User: A tyrosine at the end of a helix marks the site on this target, a substrate binding domain-containing protein from Klebsiella variicola. The binder is a nanobody, numbered sequentially rather than by an antibody scheme.

Target: MVAEGFDAVIRQGNLRDSTLTGRELGAFRSQLIASPAYLQRYGEPTHPEQLAAHRCLGFTHHPDWPYWILENGREHIQVTPAGPLTTNISEALLTAVIRATGIALLPGWMVNQAVQCGELVRVLPDWRSAARVSVYALMPPGTLVPAKTRVFIDAVCQQLASSPLWQDELKR

Starting nanobody: QVQLVESGGGLVQVGGSLRLSCVVSGSTGSIKAIGWYRQAPGKRREMVADIFRNGKVIYAGSVKGRFTISRDNAKKTSYLQMNNVKPEDTGVYYCRLITDDAYWGQGTQVTVSS

Predicted complex (target, then binder):
Amino acid sequence: MVAEGFDAVIRQGNLRDSTLTGRELGAFRSQLIASPAYLQRYGEPTHPEQLAAHRCLGFTHHPDWPYWILENGREHIQVTPAGPLTTNISEALLTAVIRATGIALLPGWMVNQAVQCGELVRVLPDWRSAARVSVYALMPPGTLVPAKTRVFIDAVCQQLASSPLWQDELKR
Amino acid sequence: QVQLVESGGGLVQVGGSLRLSCVVSGSTGSIKAIGWYRQAPGKRREMVADIFRNGKVIYAGSVKGRFTISRDNAKKTSYLQMNNVKPEDTGVYYCRLITDDAYWGQGTQVTVSS
């Protein structure tokens, strides 16, 4: 899928066996997120195994779905999320978390501002998704990449590289 | 209405033992977990022990080996056996039940004296 007016798209995921030319812009790992109101009601978990008793909001496009494989730098723990919402729409998941519906795995770039202002809180902050998700700029294969498409891709890369908030998400 | 009533708190000397009870009444539906949390003055409420429907138990590191959580399904009661208590165990102990919703008791005070 390419952006209108350009022969390029921005995409998350793996670039495997693609006939498209891709330039990696960075990567991220999702974090456990909940609202303070949810945690006040259910108690804050201190170990991933406690998630079995929590309302865990699922995202069907998560790389390890139907599991959450969590890591803390030394070990991996697999959790089977179960809760009142499973969706393939990330914005619906964010809205549900803000409304105290449960705990979700969400990218830091999506939630950083809400976490900084206290609307959302990182849960089990020493843990994160083991899955690394890469972000690519994808272009049609071949030797003829229009100059305006190349200028667009370079500008996007420069803007992401200079953004303080995105820099932490784009690093390995 | 689901109600949780804790009992068994009180004054205990360092190194001593105390047993807390949490009686669950009302129609709960499917229980996912029952556990104990504690809150010391000026601190956040923290997990002490949790027991899940499948029988798995999780303890806070600070109490592992000293405290034991158990349940009696026929009596709808959870117990927290506190052995070799320390001054840092002082606080209000709350029972918490998880179903599709979460329920808390009113708490029972435990005070460890030297």

How do they meet?

Reply: All structures and outcomes here come from prediction, not measurement, so real binding may differ. That tyrosine is the target's Tyr42, which lies against the nanobody's CDR3. Across a short loop, the target's helical Glu49, Gln50 and Ala53 face CDR2. Each variant is made from the incumbent, the best design so far, and compared with it.

User: What happens with p.Phe52Trp and p.Ile58Leu in CDR2, plus p.Ile98Tyr in CDR3?

Reply: The modelled interface deteriorates sharply. In the incumbent, Phe52 and Ile58 rest on the target's Glu49 and Gln50, and Ile98 on its Tyr42 and Ala53. The variant has no reliable pose. Larger rings may crowd these surfaces, but no single mutation can be blamed.

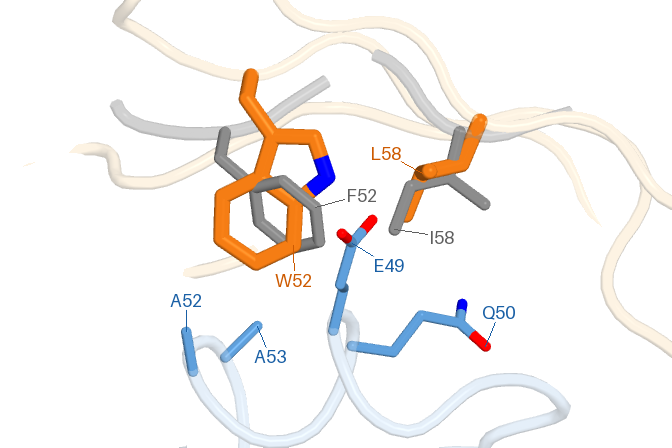
The p.Phe52Trp and p.Ile58Leu mutations near target Glu49, Gln50 and Ala53, with old side chains gray, new ones orange and target residues blue. Only one of the repeated predictions is pictured each time, with dashes for its possible hydrogen bonds; a bond that most other predictions lack is treated as absent in the text.

User: How about p.Ile58Thr, with p.Arg96Lys and p.Asp100Asn in CDR3?

Reply: This variant badly underperforms in silico and cannot be placed with confidence. Threonine offers less nonpolar surface to the target's Glu49 and Gln50. The incumbent's Arg96 only grazes target Tyr42, and Asp100 makes a backbone hydrogen bond to it, so any harm there may be indirect.

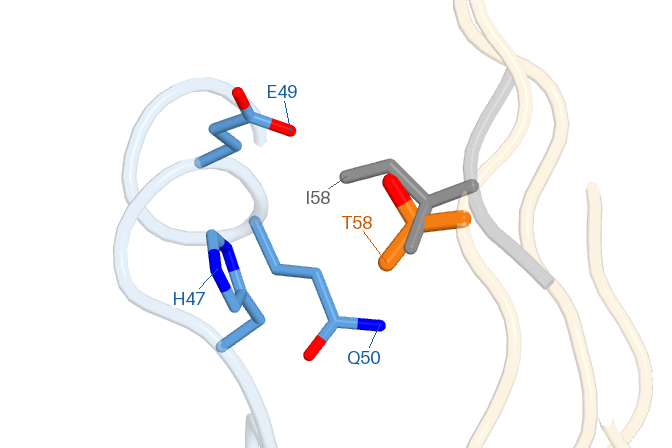
The p.Ile58Thr mutation beside target His47, Glu49 and Gln50.

User: And three tyrosines, p.Phe52Tyr, p.Arg96Tyr and p.Asp101Tyr?

Reply: The result is far inferior by the score. Phe52 lies across the target's Glu49, Gln50 and Ala53, while Arg96 and Asp101 brush its Tyr42. No dependable pose emerges, perhaps because two charged CDR3 residues become bulky rings.

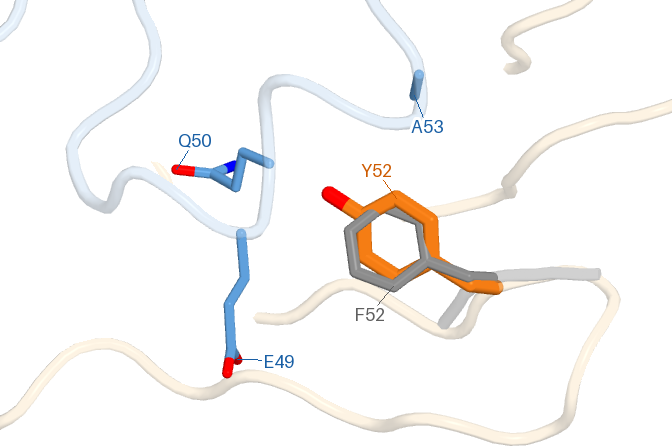
The p.Phe52Tyr mutation near target Glu49, Gln50 and Ala53, with the variant overlaid on the earlier design's pose.

User: What does p.Ala33Ser do in CDR1?

Reply: The modelled interface improves, and this variant becomes the incumbent. Serine, like alanine, hardly reaches the target's Ala53. Elsewhere, though, the nanobody's Arg96 gains a hydrogen bond to the backbone of target Tyr42. The added hydroxyl may act indirectly, by settling neighbouring side chains.

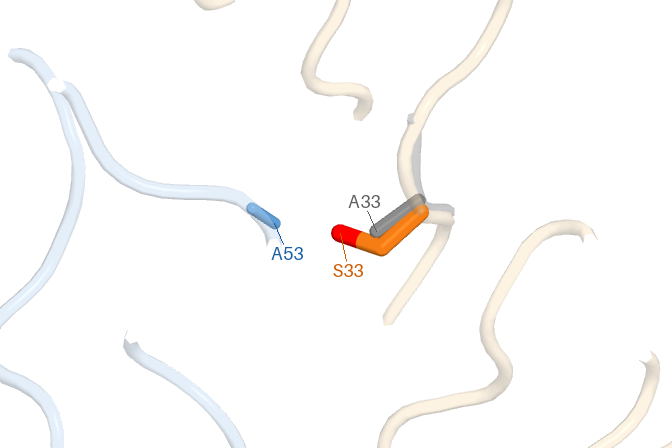
The p.Ala33Ser mutation beside target Ala53.

User: What about p.Arg53Ala in CDR2 with p.Ala102Gly in CDR3?

Reply: The pair outperforms the incumbent in silico and is carried forward. Nanobody position 53 has no lasting target contact either way, and Gly102 merely skims the target's Arg41 and Tyr42, where alanine packed. Yet the nanobody's Tyr37 and Trp104 gain hydrogen bonds to the backbone of target Glu44 and Gln40, respectively, and its Ile98 reaches target His54. Losing a methyl may permit closer seating, though the two mutations are not tested apart.

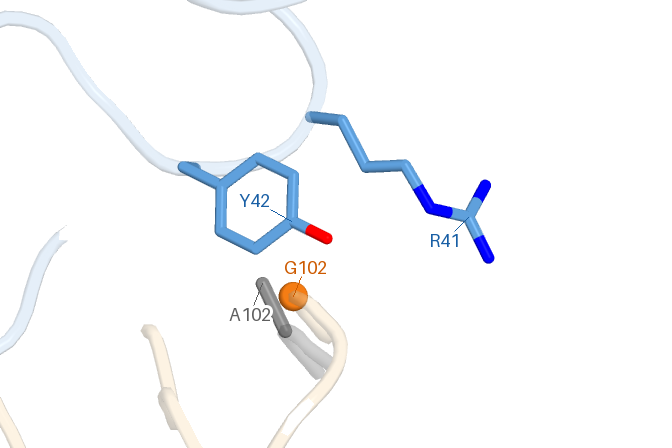
The p.Ala102Gly mutation next to target Arg41 and Tyr42.

User: How do p.Arg96Lys, p.Asp101Gly and p.Gly102Phe fare together in CDR3?

Reply: They leave the variant greatly inferior by the score, without a trustworthy pose. The incumbent's Arg96 bonds to the backbone of target Tyr42, and its Asp101 forms a salt bridge with target Arg41. Lysine has fewer hydrogen-bond donors, glycine cannot form that bridge, and phenylalanine may lack room.

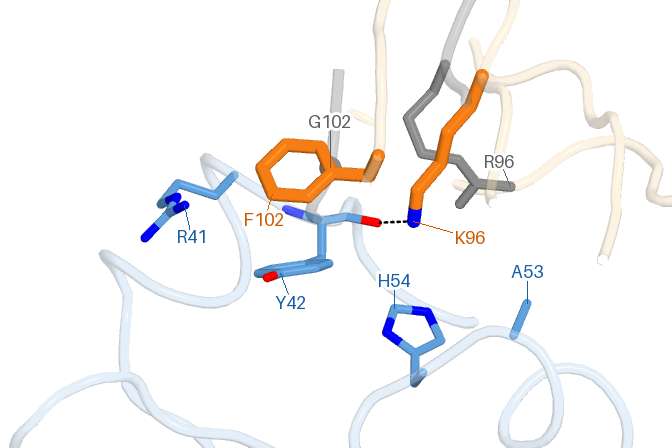
The p.Arg96Lys and p.Gly102Phe mutations around target Arg41, Tyr42, Ala53 and His54.

User: What if CDR1 reverts through p.Ser33Ala?

Reply: The modelled interface deteriorates severely, and the docking becomes uncertain. Ser33's faint contact with target Ala53 does not explain this. The starting design docks with alanine here, so the hydroxyl seems to matter more alongside the mutations at nanobody positions 53 and 102.

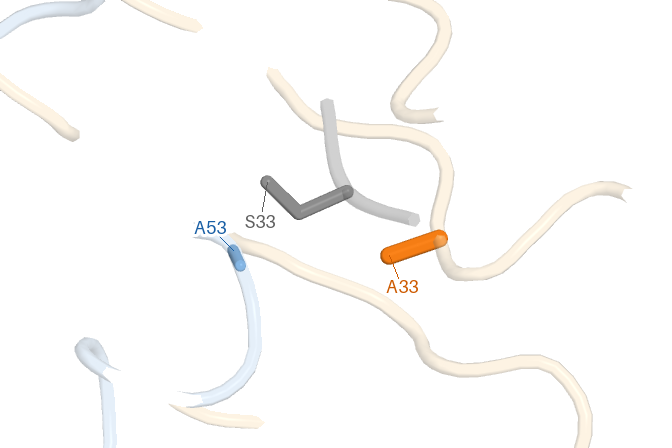
The p.Ser33Ala mutation close to target Ala53.

User: What comes of p.Ile58Ser with p.Arg96Pro?

Reply: In silico, the variant underperforms by a wide margin, with no settled pose. Serine gives up most of the surface that Ile58 lays against target Glu49. Proline cannot donate Arg96's hydrogen bond to target Tyr42 and may distort the nanobody's strand.

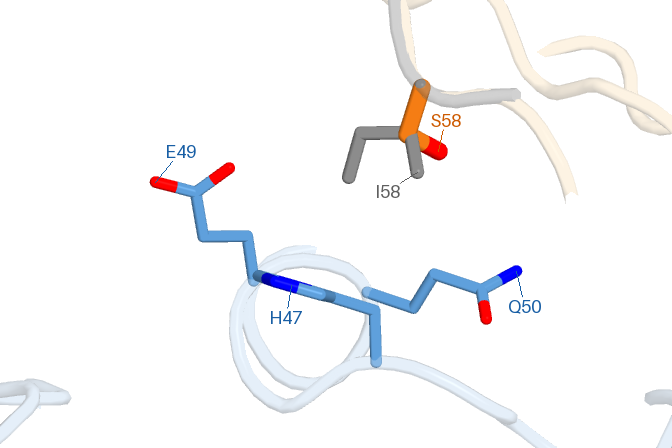
The p.Ile58Ser mutation near target His47, Glu49 and Gln50, with the variant superimposed on the earlier design's pose.

User: And p.Gly29Thr in CDR1, with p.Phe52Leu and p.Val57Leu in CDR2?

Reply: This combination is superior by the score and takes over as incumbent. Nanobody positions 29 and 57 make no steady target contact before or after. Leu52 keeps phenylalanine's packing on target Glu49 and Gln50 but leaves Ala53.

Around it, the nanobody's Met47 shifts from target Gln50 to Thr46, and Lys56 takes over from Ile58 in packing on target Glu49. Its Asp100 loses the backbone bond to target Tyr42. A smaller residue at 52 may ease the fit, but the credit belongs to the set.

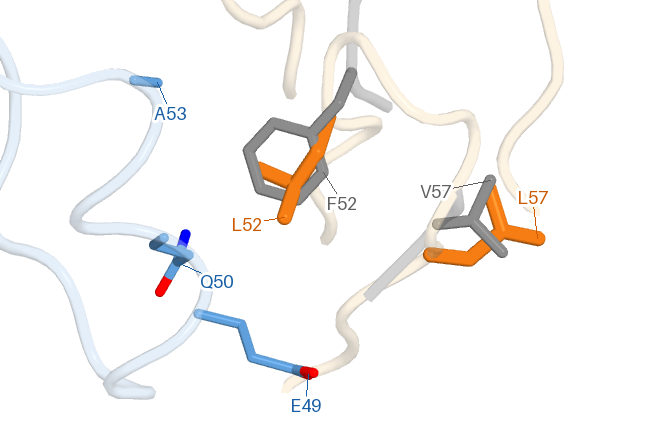
The p.Phe52Leu and p.Val57Leu mutations, shown with target Glu49, Gln50 and Ala53.

User: What is the effect of p.Asp50Tyr in CDR2?

Reply: A large deterioration of the modelled interface follows. The incumbent's Asp50 hydrogen-bonds to target Gln50, whose amide suits a carboxylate partner. With tyrosine there is no convincing pose, probably because a long, neutral ring cannot stand in for that compact acceptor.

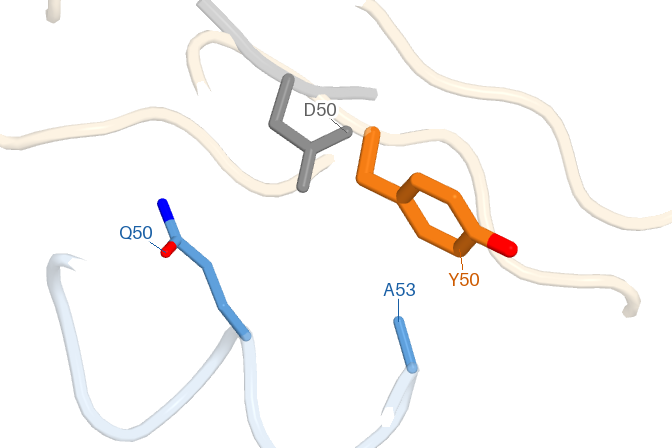
The p.Asp50Tyr mutation facing target Gln50 and Ala53.

User: Does p.Lys56Arg in CDR2 make a difference?

Reply: The variant is about level by the score, so the incumbent stays. Both side chains lie along target Glu49 and form a salt bridge with it, suggesting that either long, positive residue serves.

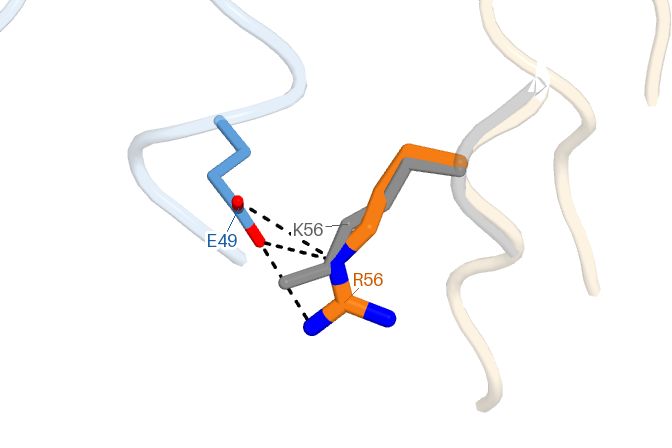
The p.Lys56Arg mutation alongside target Glu49.

User: How about p.Leu52Val, p.Ile98Leu and p.Gly102Arg?

Reply: Together they underperform heavily in silico, leaving the pose unresolved. Valine shortens the side chain resting on target Glu49 and Gln50. Leucine moves the branch point of Ile98, which fits against target Tyr42, Ala53 and His54. Arginine adds bulk and like charge near target Arg41. Any of these could contribute.

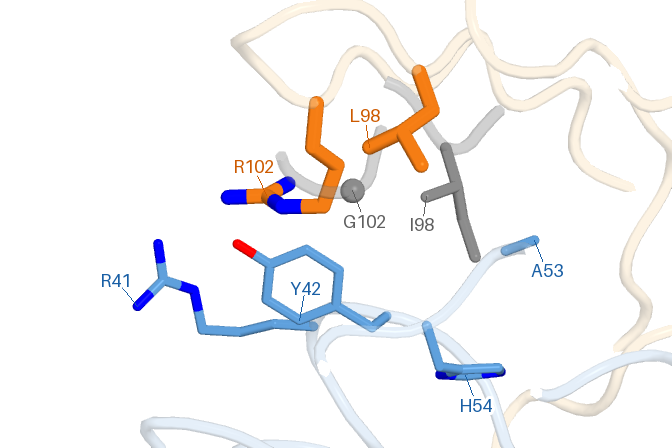
The p.Ile98Leu and p.Gly102Arg mutations by target Arg41, Tyr42, Ala53 and His54.

User: What do p.Asp50Asn and p.Ile58Pro give?

Reply: They give a variant much inferior by the score, with no reliable placement. Both original residues engage target Gln50, Asp50 by hydrogen bonding and Ile58 by packing. Asparagine could still bond but lacks the charge, while proline may disturb the strand.

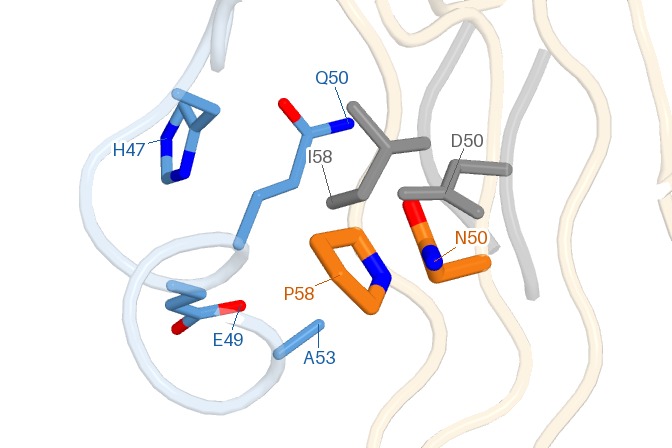
The p.Ile58Pro and p.Asp50Asn mutations near target His47, Glu49, Gln50 and Ala53.

User: And p.Asp50Ile with p.Gly102Pro?

Reply: The modelled interface deteriorates drastically, and its arrangement is left in doubt. Isoleucine's side chain cannot hydrogen-bond to target Gln50 as Asp50 does. Proline also stiffens CDR3 where glycine passes lightly by the target's Arg41 and Tyr42.

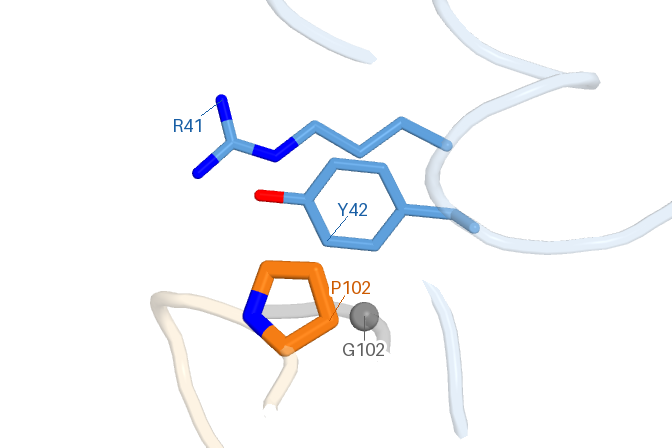
The p.Gly102Pro mutation beside target Arg41 and Tyr42.

User: What happens with p.Leu52Tyr, p.Ile58Tyr and p.Gly102Val?

Reply: This variant is far inferior by the score, although it docks. Tyr52 trades leucine's contact with target Glu49 for Ala53, and both packs on Gln50 and bonds to its backbone. Tyr58 keeps target Gln50, adds His47 and hydrogen-bonds to Glu49. Val102 presses on target Arg41 and Tyr42.

However, the nanobody's Tyr37 and Asp101 lose their hydrogen bonds to target Glu44 and Tyr42, respectively, and its Ile98 leaves target His54. The larger side chains may win local contacts by shifting the rest of the interface.

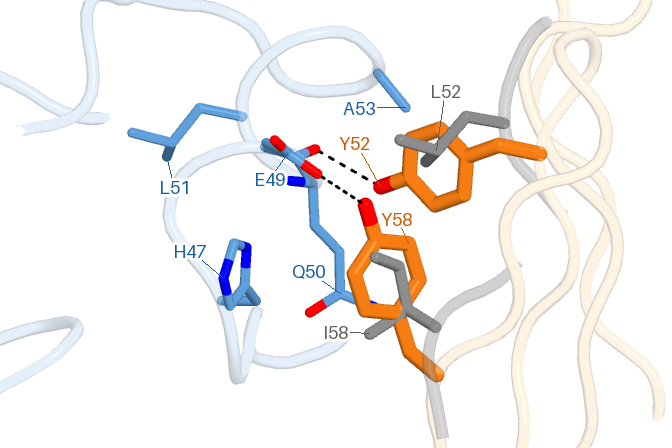
The p.Leu52Tyr and p.Ile58Tyr mutations against target His47, Glu49, Gln50, Leu51 and Ala53.

User: What about p.Lys32Arg in CDR1?

Reply: The modelled interface is essentially unchanged, and the incumbent keeps its place. Arginine rests on target Ala53 as lysine does. Alanine offers no charge to pair with, so the hydrocarbon stem common to both probably suffices.

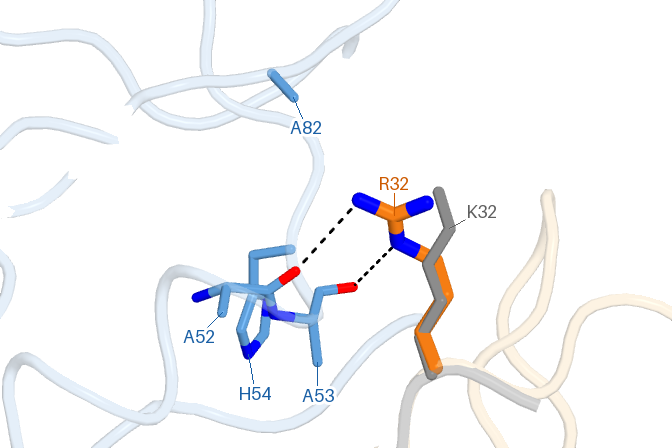
The p.Lys32Arg mutation near target Ala52, Ala53, His54 and Ala82.

User: How does p.Ile98Thr fare with p.Gly102Glu?

Reply: It underperforms severely in silico, and no credible pose remains. Threonine is smaller and more polar than Ile98, likely a poorer match for the target's Tyr42, Ala53 and His54. Glutamate might seem suited to target Arg41, but may not fit where glycine sits.

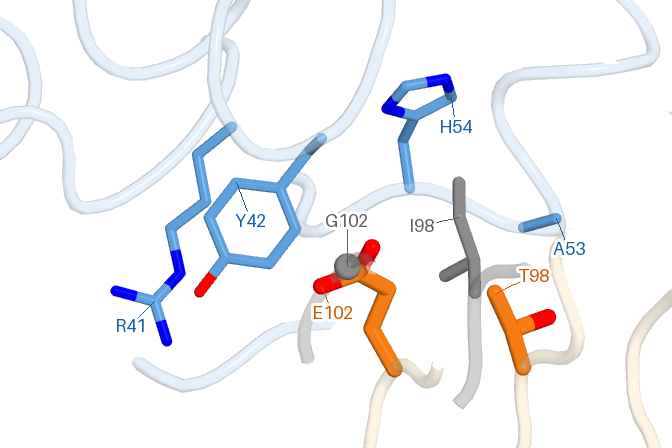
The p.Ile98Thr and p.Gly102Glu mutations around target Arg41, Tyr42, Ala53 and His54.

User: And p.Asp50Glu?

Reply: The variant is inferior by the score, so it is not kept. Glu50 preserves the hydrogen bond to target Gln50 and also packs on it, while the nanobody's Ile58 regains target Glu49. But the nanobody's Tyr37 loses its bond to target Glu44, and its Met47 and Leu52 come away from target Thr46 and Gln50, respectively. The extra methylene probably nudges the partners out of register.

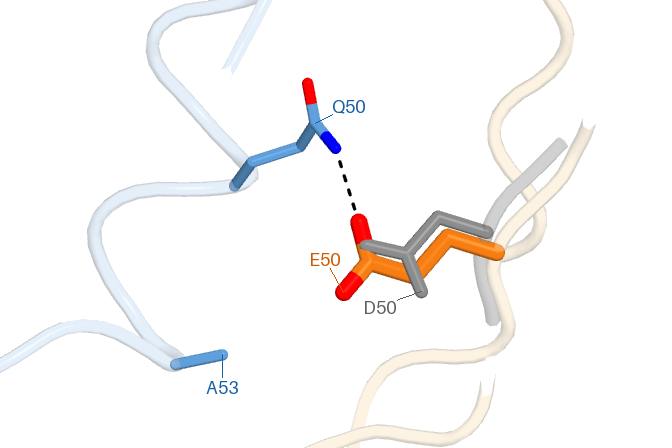
The p.Asp50Glu mutation opposite target Gln50 and Ala53.

User: Which design is best overall?

Reply: The best carries p.Gly29Thr, p.Ala33Ser, p.Phe52Leu, p.Arg53Ala, p.Val57Leu and p.Ala102Gly. It greatly outperforms the starting nanobody in silico, and its interface is predicted with confidence.

Final nanobody: QVQLVESGGGLVQVGGSLRLSCVVSGSTTSIKSIGWYRQAPGKRREMVADILANGKLIYAGSVKGRFTISRDNAKKTSYLQMNNVKPEDTGVYYCRLITDDGYWGQGTQVTVSS

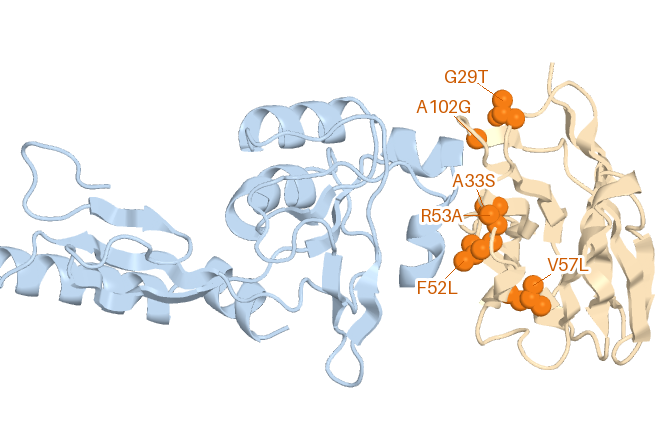
The whole final complex, with the target pale blue, the nanobody pale orange and side chains that differ from the start as orange spheres.

User: What does this target want from a binder?

Reply: Around the target's Tyr42, the predictions favor Ile98 for nonpolar packing, Arg96 to bond to the tyrosine's backbone, and Asp101 to hydrogen-bond to it and pair with target Arg41. Glycine at nanobody position 102 accompanies this fit. These preferences are tentative, since those positions change only in combinations.

At the target's Gln50, they favor a short acid, Asp50, flanked by the aliphatic Leu52 and Ile58. Lysine or arginine serves at nanobody position 56, opposite target Glu49, and at 32, against target Ala53. Ser33 is preferred to alanine despite making little contact.

The framework contributes too, though none of its residues is varied. Tyr37 bonds to the backbone of target Glu44, Arg44 pairs with that residue's charge, Met47 rests on target Thr46, and Trp104 bonds to the backbone of target Gln40 and Arg41.

The predictions argue against lengthening or replacing the nanobody's Asp50 and against removing the Ser33 hydroxyl. They also disfavor combinations that add bulk or proline along this face, even when a larger side chain makes new contacts of its own.